The target was a PD(D/E)XK endonuclease domain-containing protein from unclassified Haloferax.

Target sequence: MSLAPSKRAGERAEADQIQRVDGFEAAPKNGDDGQELPYDIVCVRAVWPSPDLPFVGVLVLEQGSEVESKSCAVVINESQDRGRYYLRKKQHEALVELGAFYLFTVRDPNTDEVIAAKIVPATSVTDLNFSWIEAEGRATFGQITWTQIFDREEVESR

Starting minibinder: MELIDEFDIEHKDREYSFEFYIDGDKAVLKVKIHVPKYGRKSKVKLIFIKSDKEDQDERAVKQLETFMKDFGLKGLPEEHKEKLKEKLIELLKQ

Backbone model:
């Protein structure tokens, strides 16, 4: 199941958010113990609301917060199916254990421009309505649509 | 920064901690979310700038409601959500 074009678009969205959001820096690939980190971003200082990451207008992420980036397009291809985020179960559980956050972005399918972004605690994502899927030859994963994170008007009124 | 009030709740498998501070012209609400079998908490702050405008309470409550929806707190019992709103309004009147 290769999503190479979508994966590259997601990597560009992550890099764009790191560049635009004051206080985000790319996390190292591995921790001090050599194990792969479950998050992409570390807040090296407090992160305030901004046009590039519009919070509730009052929310501040504290320095040291760990953030995993997830990105999807508004729709998938001609089918008009809503874009989905893929969550790996072991990664998700590690993020919950750390008290970490997800950064969810939604992209324009034609330009790959990020049109909406939202930060949520990993624990909140656990409560969403989805199932973990076990598939032969693959790590256990879950899928959520962006409408489980954003209201439609937060995205489609852009 | 001065701690004015605080309370904790337990709901489902989570512990929530709410701390209310005044810091000059700012009201600060610290929120911590903890799953007890894990050692670390998710921590965020909400910062409200106090103002003389007559719609301050309505705006602050709306911002808090949006936060609760987005941060997985909408499932809390209504009693607790109303308590948060009341405490925020009281804090802004300091």
């Amino acid at each position: 199941m290769s999503l190479a074009p979508s994966k590259r678009a997601g990597e560009r969205a992550e890099a764009d958010q790191i560049q635009r959001v004051d206080g985000f820096e790319a996390a190292p690939k591995n921790g001090d113990d050599g194990q792969e980190l479950p998050y992409d971003i570390v807040c090296v200082r407090a992160v305030w609301p901004s046009p590039d990451l519009p919070f509730v207008g009052v929310l501040v992420l504290e320095q040291g917060s760990e953030v995993e980036s997830k990105s999807c397009a508004v729709v998938i291809n001609e089918s008009q199916d809503r874009g989905r985020y893929y969550l790996r179960k072991k990664q998700h559980e590690a993020l919950v254990e750390l008290g970490a956050f997800y950064l969810f972005t939604v992209r324009d399918p034609n330009t790959d421009e990020v049109i909406a972004a939202k930060i949520v605690p990993a624990t909140s994502v656990t409560d969403l309505n989805f199932s973990w899927i076990e598939a032969e030859g693959r790590a256990t994963f879950g899928q959520i649509t962006w409408t489980q994170i954003f209201d439609r008007e937060e995205v489609e009124s852009r | 920064m001065e701690l004015i009030d605080e309370f904790d709740i337990e709901h489902k498998d989570r512990e929530y901690s709410f701390e209310f501070y005044i810091d000059g012209d700012k009201a600060v609400l610290k929120v911590k979310i903890h799953v007890p079998k894990y050692g670390r908490k998710s921590k965020v702050k909400l910062i409200f700038i106090k103002s003389d405008k007559e719609d301050q309470d309505e705006r602050a409550v709306k911002q808090l409601e949006t936060f609760m929806k987005d941060f997985g707190l909408k499932g809390l019992p209504e009693e607790h959500k109303e308590k948060l709103k009341e405490k925020l309004i009281e804090l802004l009147k300091q």

All structures and binding outcomes described here came from computation, not experiment.

## Step 1: I47D and F71Y

With I47D and F71Y in place, the binder was predicted to engage the target far worse than the starting design did, and no reliable complex emerged. Binder I47, in strand 4, had rested on target W48 and V60, while F71, in helix 1, had lain against target L59, F101, V120 and P121. A charge or a hydroxyl could be costly to bury on such nonpolar surfaces.

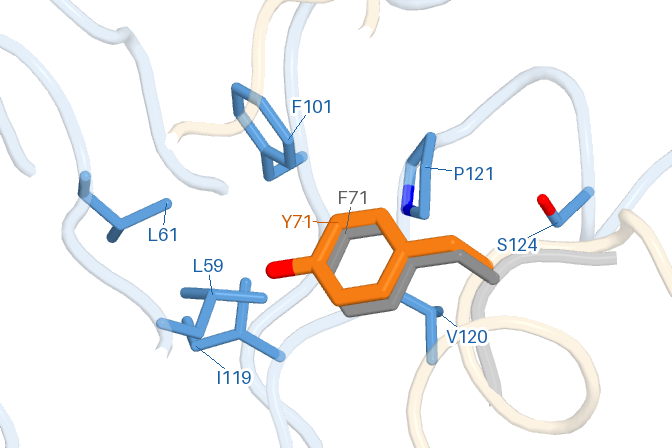
F71Y is overlaid on the earlier pose near target L59, F101 and P121, with the old side chain gray, the new one orange and target residues blue. Throughout, dashed lines are the polar contacts of just the one model drawn; a bond that most other predictions lack is treated as absent in the text.

## Step 2: K41R, T66P and D70R

Introducing K41R, T66P and D70R gave far looser predicted binding, without a dependable pose. The binder's loop residue K41 had only grazed target G99, but in helix 1, T66 had touched target V56 and D70 had formed a salt bridge with target K118. Proline may have distorted the helix, and arginine at position 70 may have repelled K118.

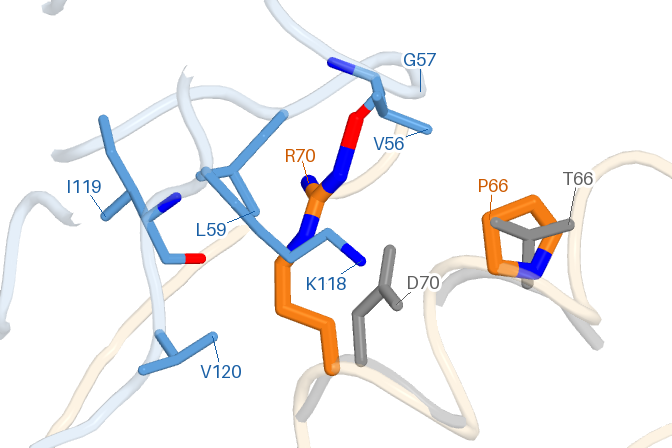
D70R and T66P are shown with target V56, L59 and K118.

## Step 3: Y38N, S42R and V44L

For Y38N, S42R and V44L, the prediction was greatly weakened binding and an uncertain placement. Binder Y38, in a loop, had covered target V96 and E97. In strand 4, S42 had hydrogen-bonded to the backbone of target G99, and both S42 and V44 had met target F101. Larger side chains plausibly crowded this close approach.

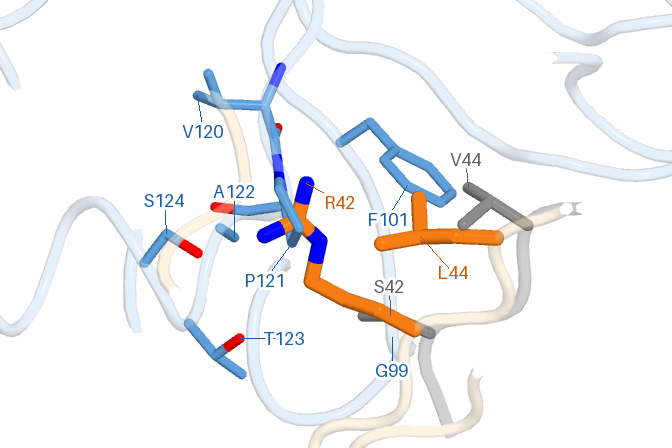
S42R and V44L are overlaid on the earlier pose beside target G99 and F101.

## Step 4: D70G and F71M

The D70G and F71M variant was modelled as binding far less tightly than the starting design, with no trustworthy pose. Glycine removed the carboxylate that had paired with target K118 and may have loosened helix 1. Methionine, though hydrophobic, lacked the flat ring that had fitted against target L59, F101 and P121.

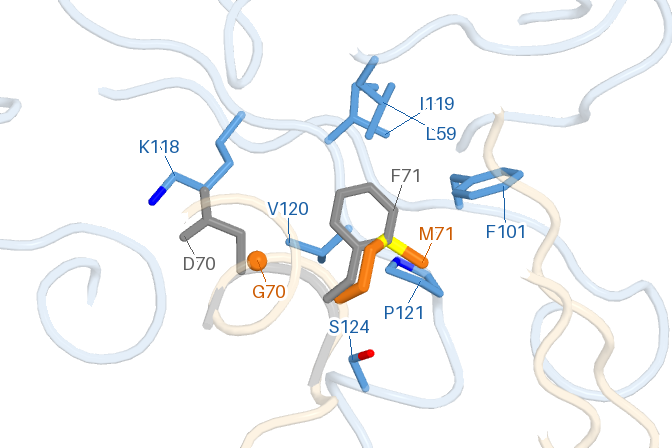
F71M and D70G are overlaid on the earlier pose near target F101, K118 and P121.

## Step 5: K45R and F48N

With K45R and F48N in strand 4, predicted engagement was far worse, and the binder could not be placed reliably. Binder K45 had paired backbone to backbone with target V60, while F48 had brushed target V58. Since arginine can make the same backbone bond, losing the hydrophobic phenylalanine was the likelier cause.

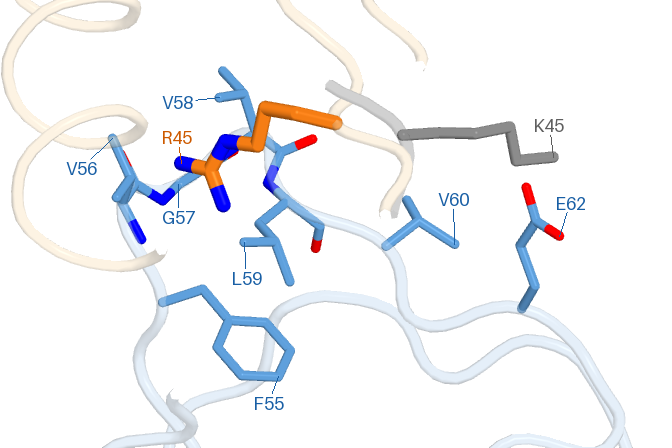
K45R is overlaid on the earlier pose beside target V58, V60 and E62.

## Step 6: R40K, K45R and D52N

Introducing R40K, K45R and D52N gave tighter predicted binding, and this variant replaced the start as the working design. Binder R45 kept the backbone bond to target V60 and added packing and a salt bridge with target E62. In the binder's loops, K40 still paired with target E66 but lost the hydrogen bond to target L98, while position 52 made no lasting contact. Elsewhere, binder D70 gained a backbone hydrogen bond to target S124. The E62 pairing was a plausible benefit, although no mutation was tested alone.

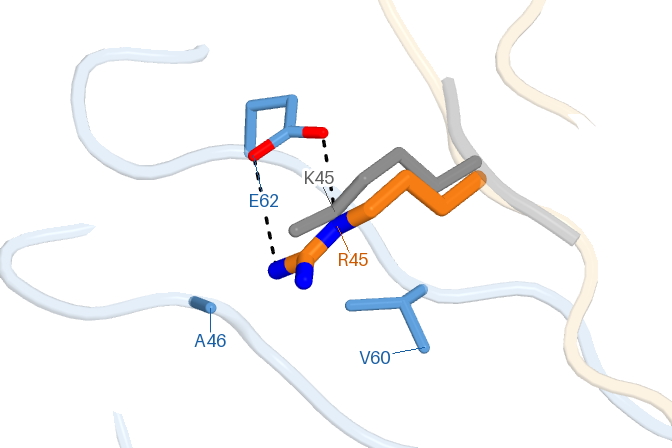
K45R is shown with target A46, V60 and E62.

## Step 7: R45E, L46V and F71E

For R45E, L46V and F71E, computed binding fell far below that of the working design, leaving no credible pose. Binder L46 had only skimmed target V58 and L59. The glutamates were more suspect: one put a like charge where R45 had paired with target E62, and the other put a charge where F71 had covered nonpolar target L59 and P121.

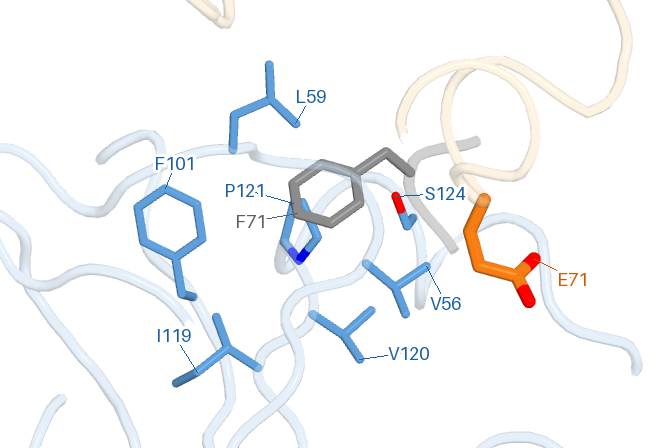
F71E is shown with target L59, F101 and P121.

## Step 8: K12R and Q56E

The K12R and Q56E variant was predicted to bind more tightly and became the working design. Binder R12, in a loop, formed a salt bridge with target D127 just as lysine had, and position 56, in helix 1, remained without steady contact. Binder Q63 and F67 gained packing against target V58 and L59, respectively, while K40 lost its bridge to target E66. Contacts at the mutated positions did not explain the gain.

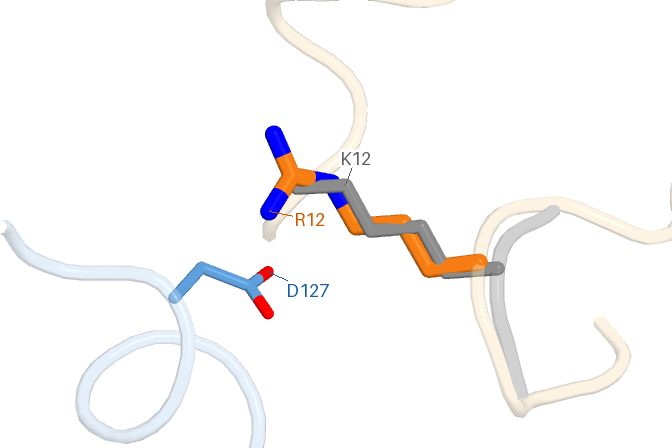
K12R is shown with target D127.

## Step 9: K43R

With K43R in strand 4, the target was engaged about as well in the prediction, so the working design kept K43. Arginine settled against target E62, which lysine had hardly reached, but binder Q63 lost its contact with target V58. These small changes may have cancelled.

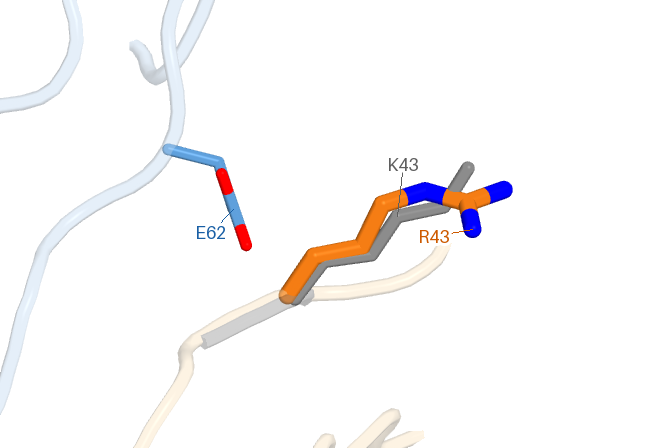
K43R is shown with target E62.

## Step 10: S42G

Introducing S42G loosened predicted binding. Serine had hydrogen-bonded to the backbone of target G99 and fitted against G99 and F101, whereas glycine scarcely met either. New contacts from binder K40 and K43 to target E66 and E62 did not compensate. This single mutation suggested that a small hydroxyl-bearing side chain suited this part of strand 4.

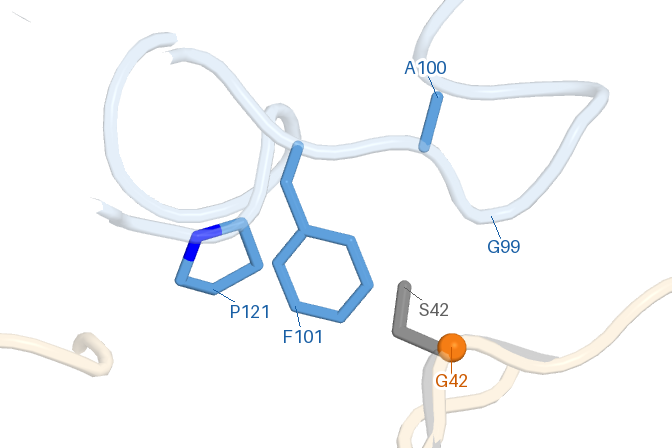
S42G is shown with target G99, A100 and F101.

## Step 11: Y38R

For Y38R, predicted binding was essentially unchanged, and the mutation was not carried forward. Tyrosine had lain on target V96 and E97, while arginine made only glancing contact with target E93 and E97. The ring's packing in this binder loop therefore seemed dispensable: a visible contact need not contribute much.

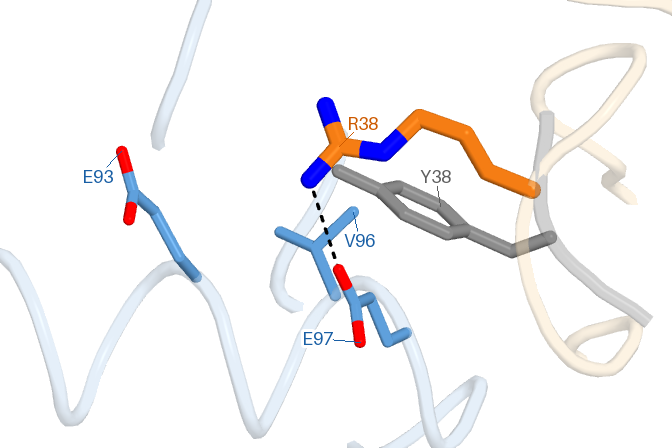
Y38R is shown with target E93, V96 and E97.

## Step 12: R45N

The R45N variant was modelled as binding less tightly than the working design. Asparagine preserved the backbone bond to target V60 but gave up the packing on target V60 and E62 and the salt bridge with E62. Because the backbone pairing survived, the loss pointed to a contribution from the long, positive side chain itself.

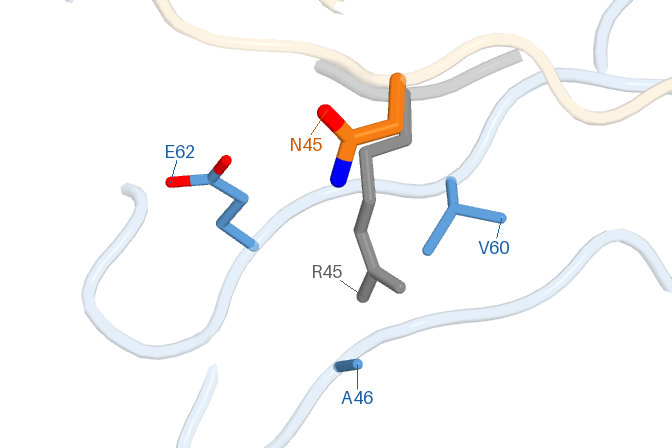
R45N is shown with target A46, V60 and E62.

## Step 13: L46R

With L46R in strand 4, predicted engagement was far worse. Leucine had nestled against target V58 and L59, but arginine retained only V58. Binder R12, S42 and R45 also lost packing against target D127, G99 and E62, respectively. A charge in this hydrophobic spot apparently unsettled the wider interface.

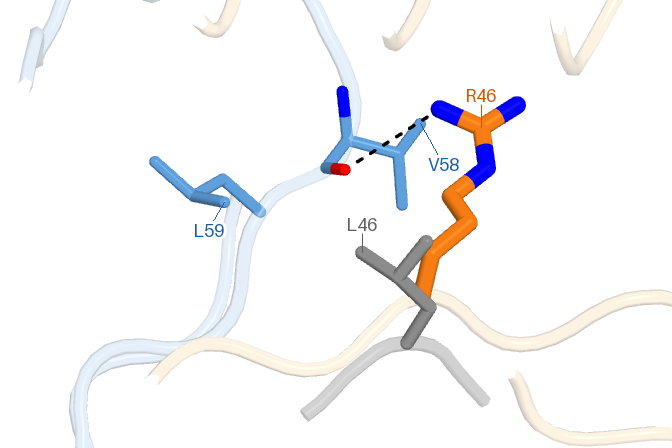
L46R is shown with target V58 and L59.

## Step 14: K41Q, V44A and F67L

Introducing K41Q, V44A and F67L gave looser predicted binding. Each position kept its partners: Q41 grazed target G99, A44 met target L59 and F101, and L67 met L59. However, binder I47 lost its backbone bond to target V58, and F48 and T66 lost their packing on target V58 and V56. The smaller hydrophobic side chains may have changed how strand 4 and helix 1 were seated.

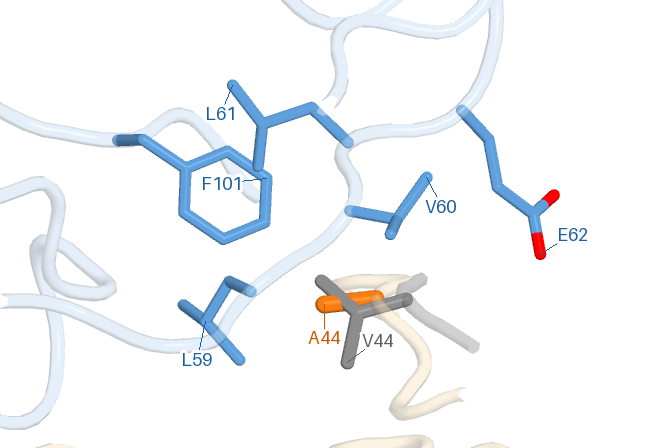
V44A is shown with target L59, L61 and F101.

## Step 15: R45H, F48Y and F71S

For R45H, F48Y and F71S, the prediction was greatly weakened binding in a shifted pose. Binder H45 lay against target P121 instead of V60 and E62, Y48 met target W48 instead of V58, and S71 only brushed target P121 and S124. Binder R12 also lost its bridge to target D127. Removing both a charge pair and an aromatic anchor probably let the binder slip.

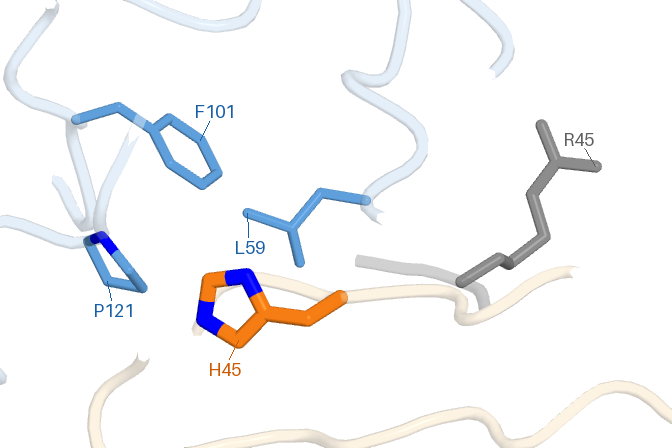
R45H is shown near target L59, F101 and P121, with the old binder overlaid on the new pose.

## Step 16: K40E, R45V and D70N

The K40E, R45V and D70N variant was predicted to bind far less tightly. Binder E40 lost contact with target L98, V45 lost the bonds to target V60 and E62, and N70 offered target K118 a hydrogen bond in place of a salt bridge. Binder I47 also lost its backbone pairing with target V58. Poorer charge matching and a loosened strand 4 probably both contributed.

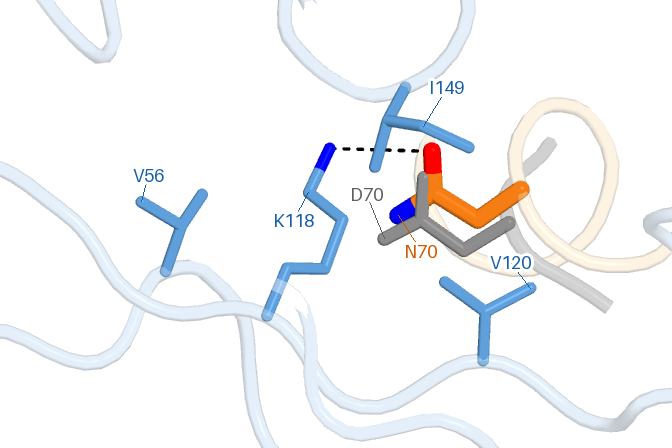
D70N is shown with target K118, V120 and I149.

## Step 17: K43M, R45K and K69R

With K43M, R45K and K69R in place, modelled engagement was far worse than for the working design. Yet binder M43 rested on target E62, K45 kept arginine's interactions with target V60 and E62, and R69, in helix 1, bridged to target E154 as well as D151 while staying near the like-charged K118. Binder Q63 lost its packing on target V58, but the contacts did not account for so large a drop.

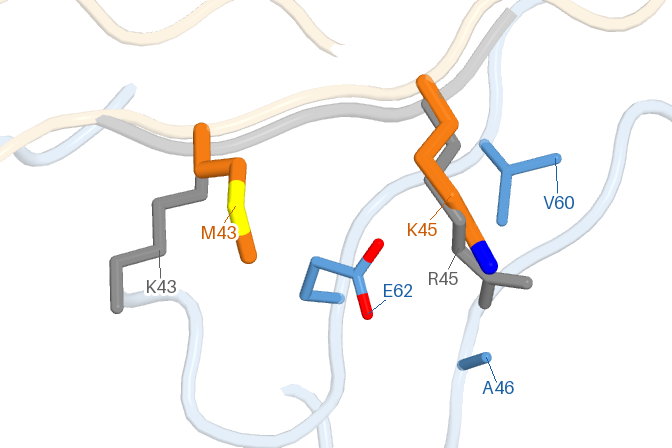
R45K and K43M are shown with target A46, V60 and E62.

## Step 18: I47V

Introducing I47V gave tighter predicted binding, and the mutation joined the working design. Valine kept the packing on target W48 and the backbone bond to target V58, while giving up contact with target V60. A smaller side chain that still favored a strand may have fitted more comfortably, though no new contact explained the gain.

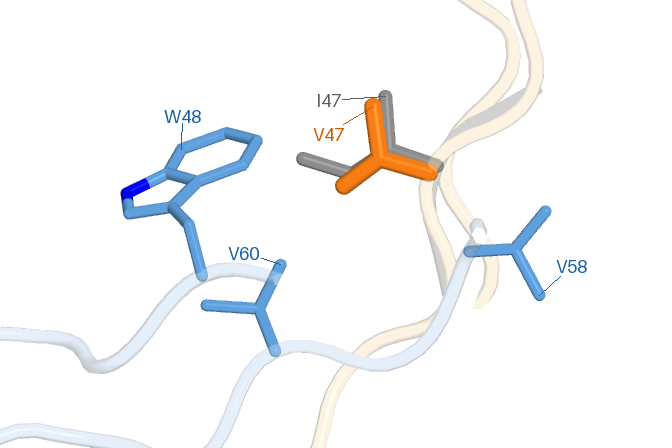
I47V is shown with target W48, V58 and V60.

## The resulting design

The best design carried K12R, R40K, K45R, I47V, D52N and Q56E. It was predicted to bind far better than the start, with a confidently modelled interface.

Final sequence: MELIDEFDIEHRDREYSFEFYIDGDKAVLKVKIHVPKYGKKSKVRLVFIKSNKEDEDERAVKQLETFMKDFGLKGLPEEHKEKLKEKLIELLKQ

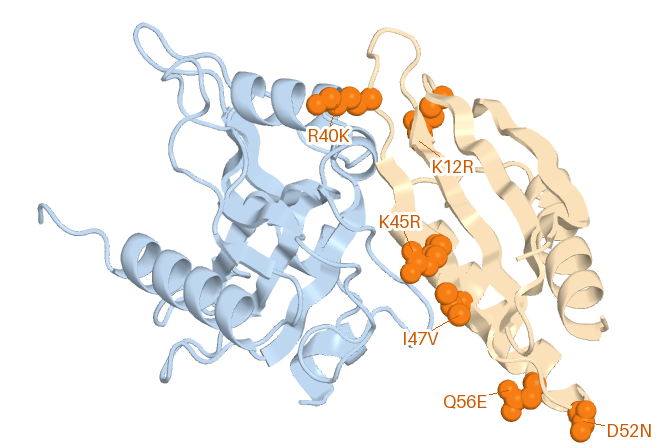
The whole final complex is shown with the target pale blue, the binder pale orange and the side chains that differ from the start as orange spheres.

The predictions favored a binder whose strand 4 paired with the backbone of target V58 and V60. Along that strand, they preferred serine at 42 to bond with target G99, arginine at 45 to reach target E62, hydrophobic leucine at 46 against target V58 and L59, and valine at 47 against target W48. Single mutations supported each choice.

Evidence from combined mutations, necessarily less certain, favored keeping binder V44, F48, F67 and F71 on the nonpolar surface formed by target V58, L59, F101 and P121, and acidic D70 opposite target K118. Binder R12 and R14 supplied positive charge beside target D127, though neither was tested alone, while positions 38 and 43 tolerated arginine.

The predictions disfavored charges at the binder's hydrophobic positions 46, 47 and 71, glycine or a bulky residue at 42, short or acidic residues at 45, and proline or glycine in the contacting part of helix 1.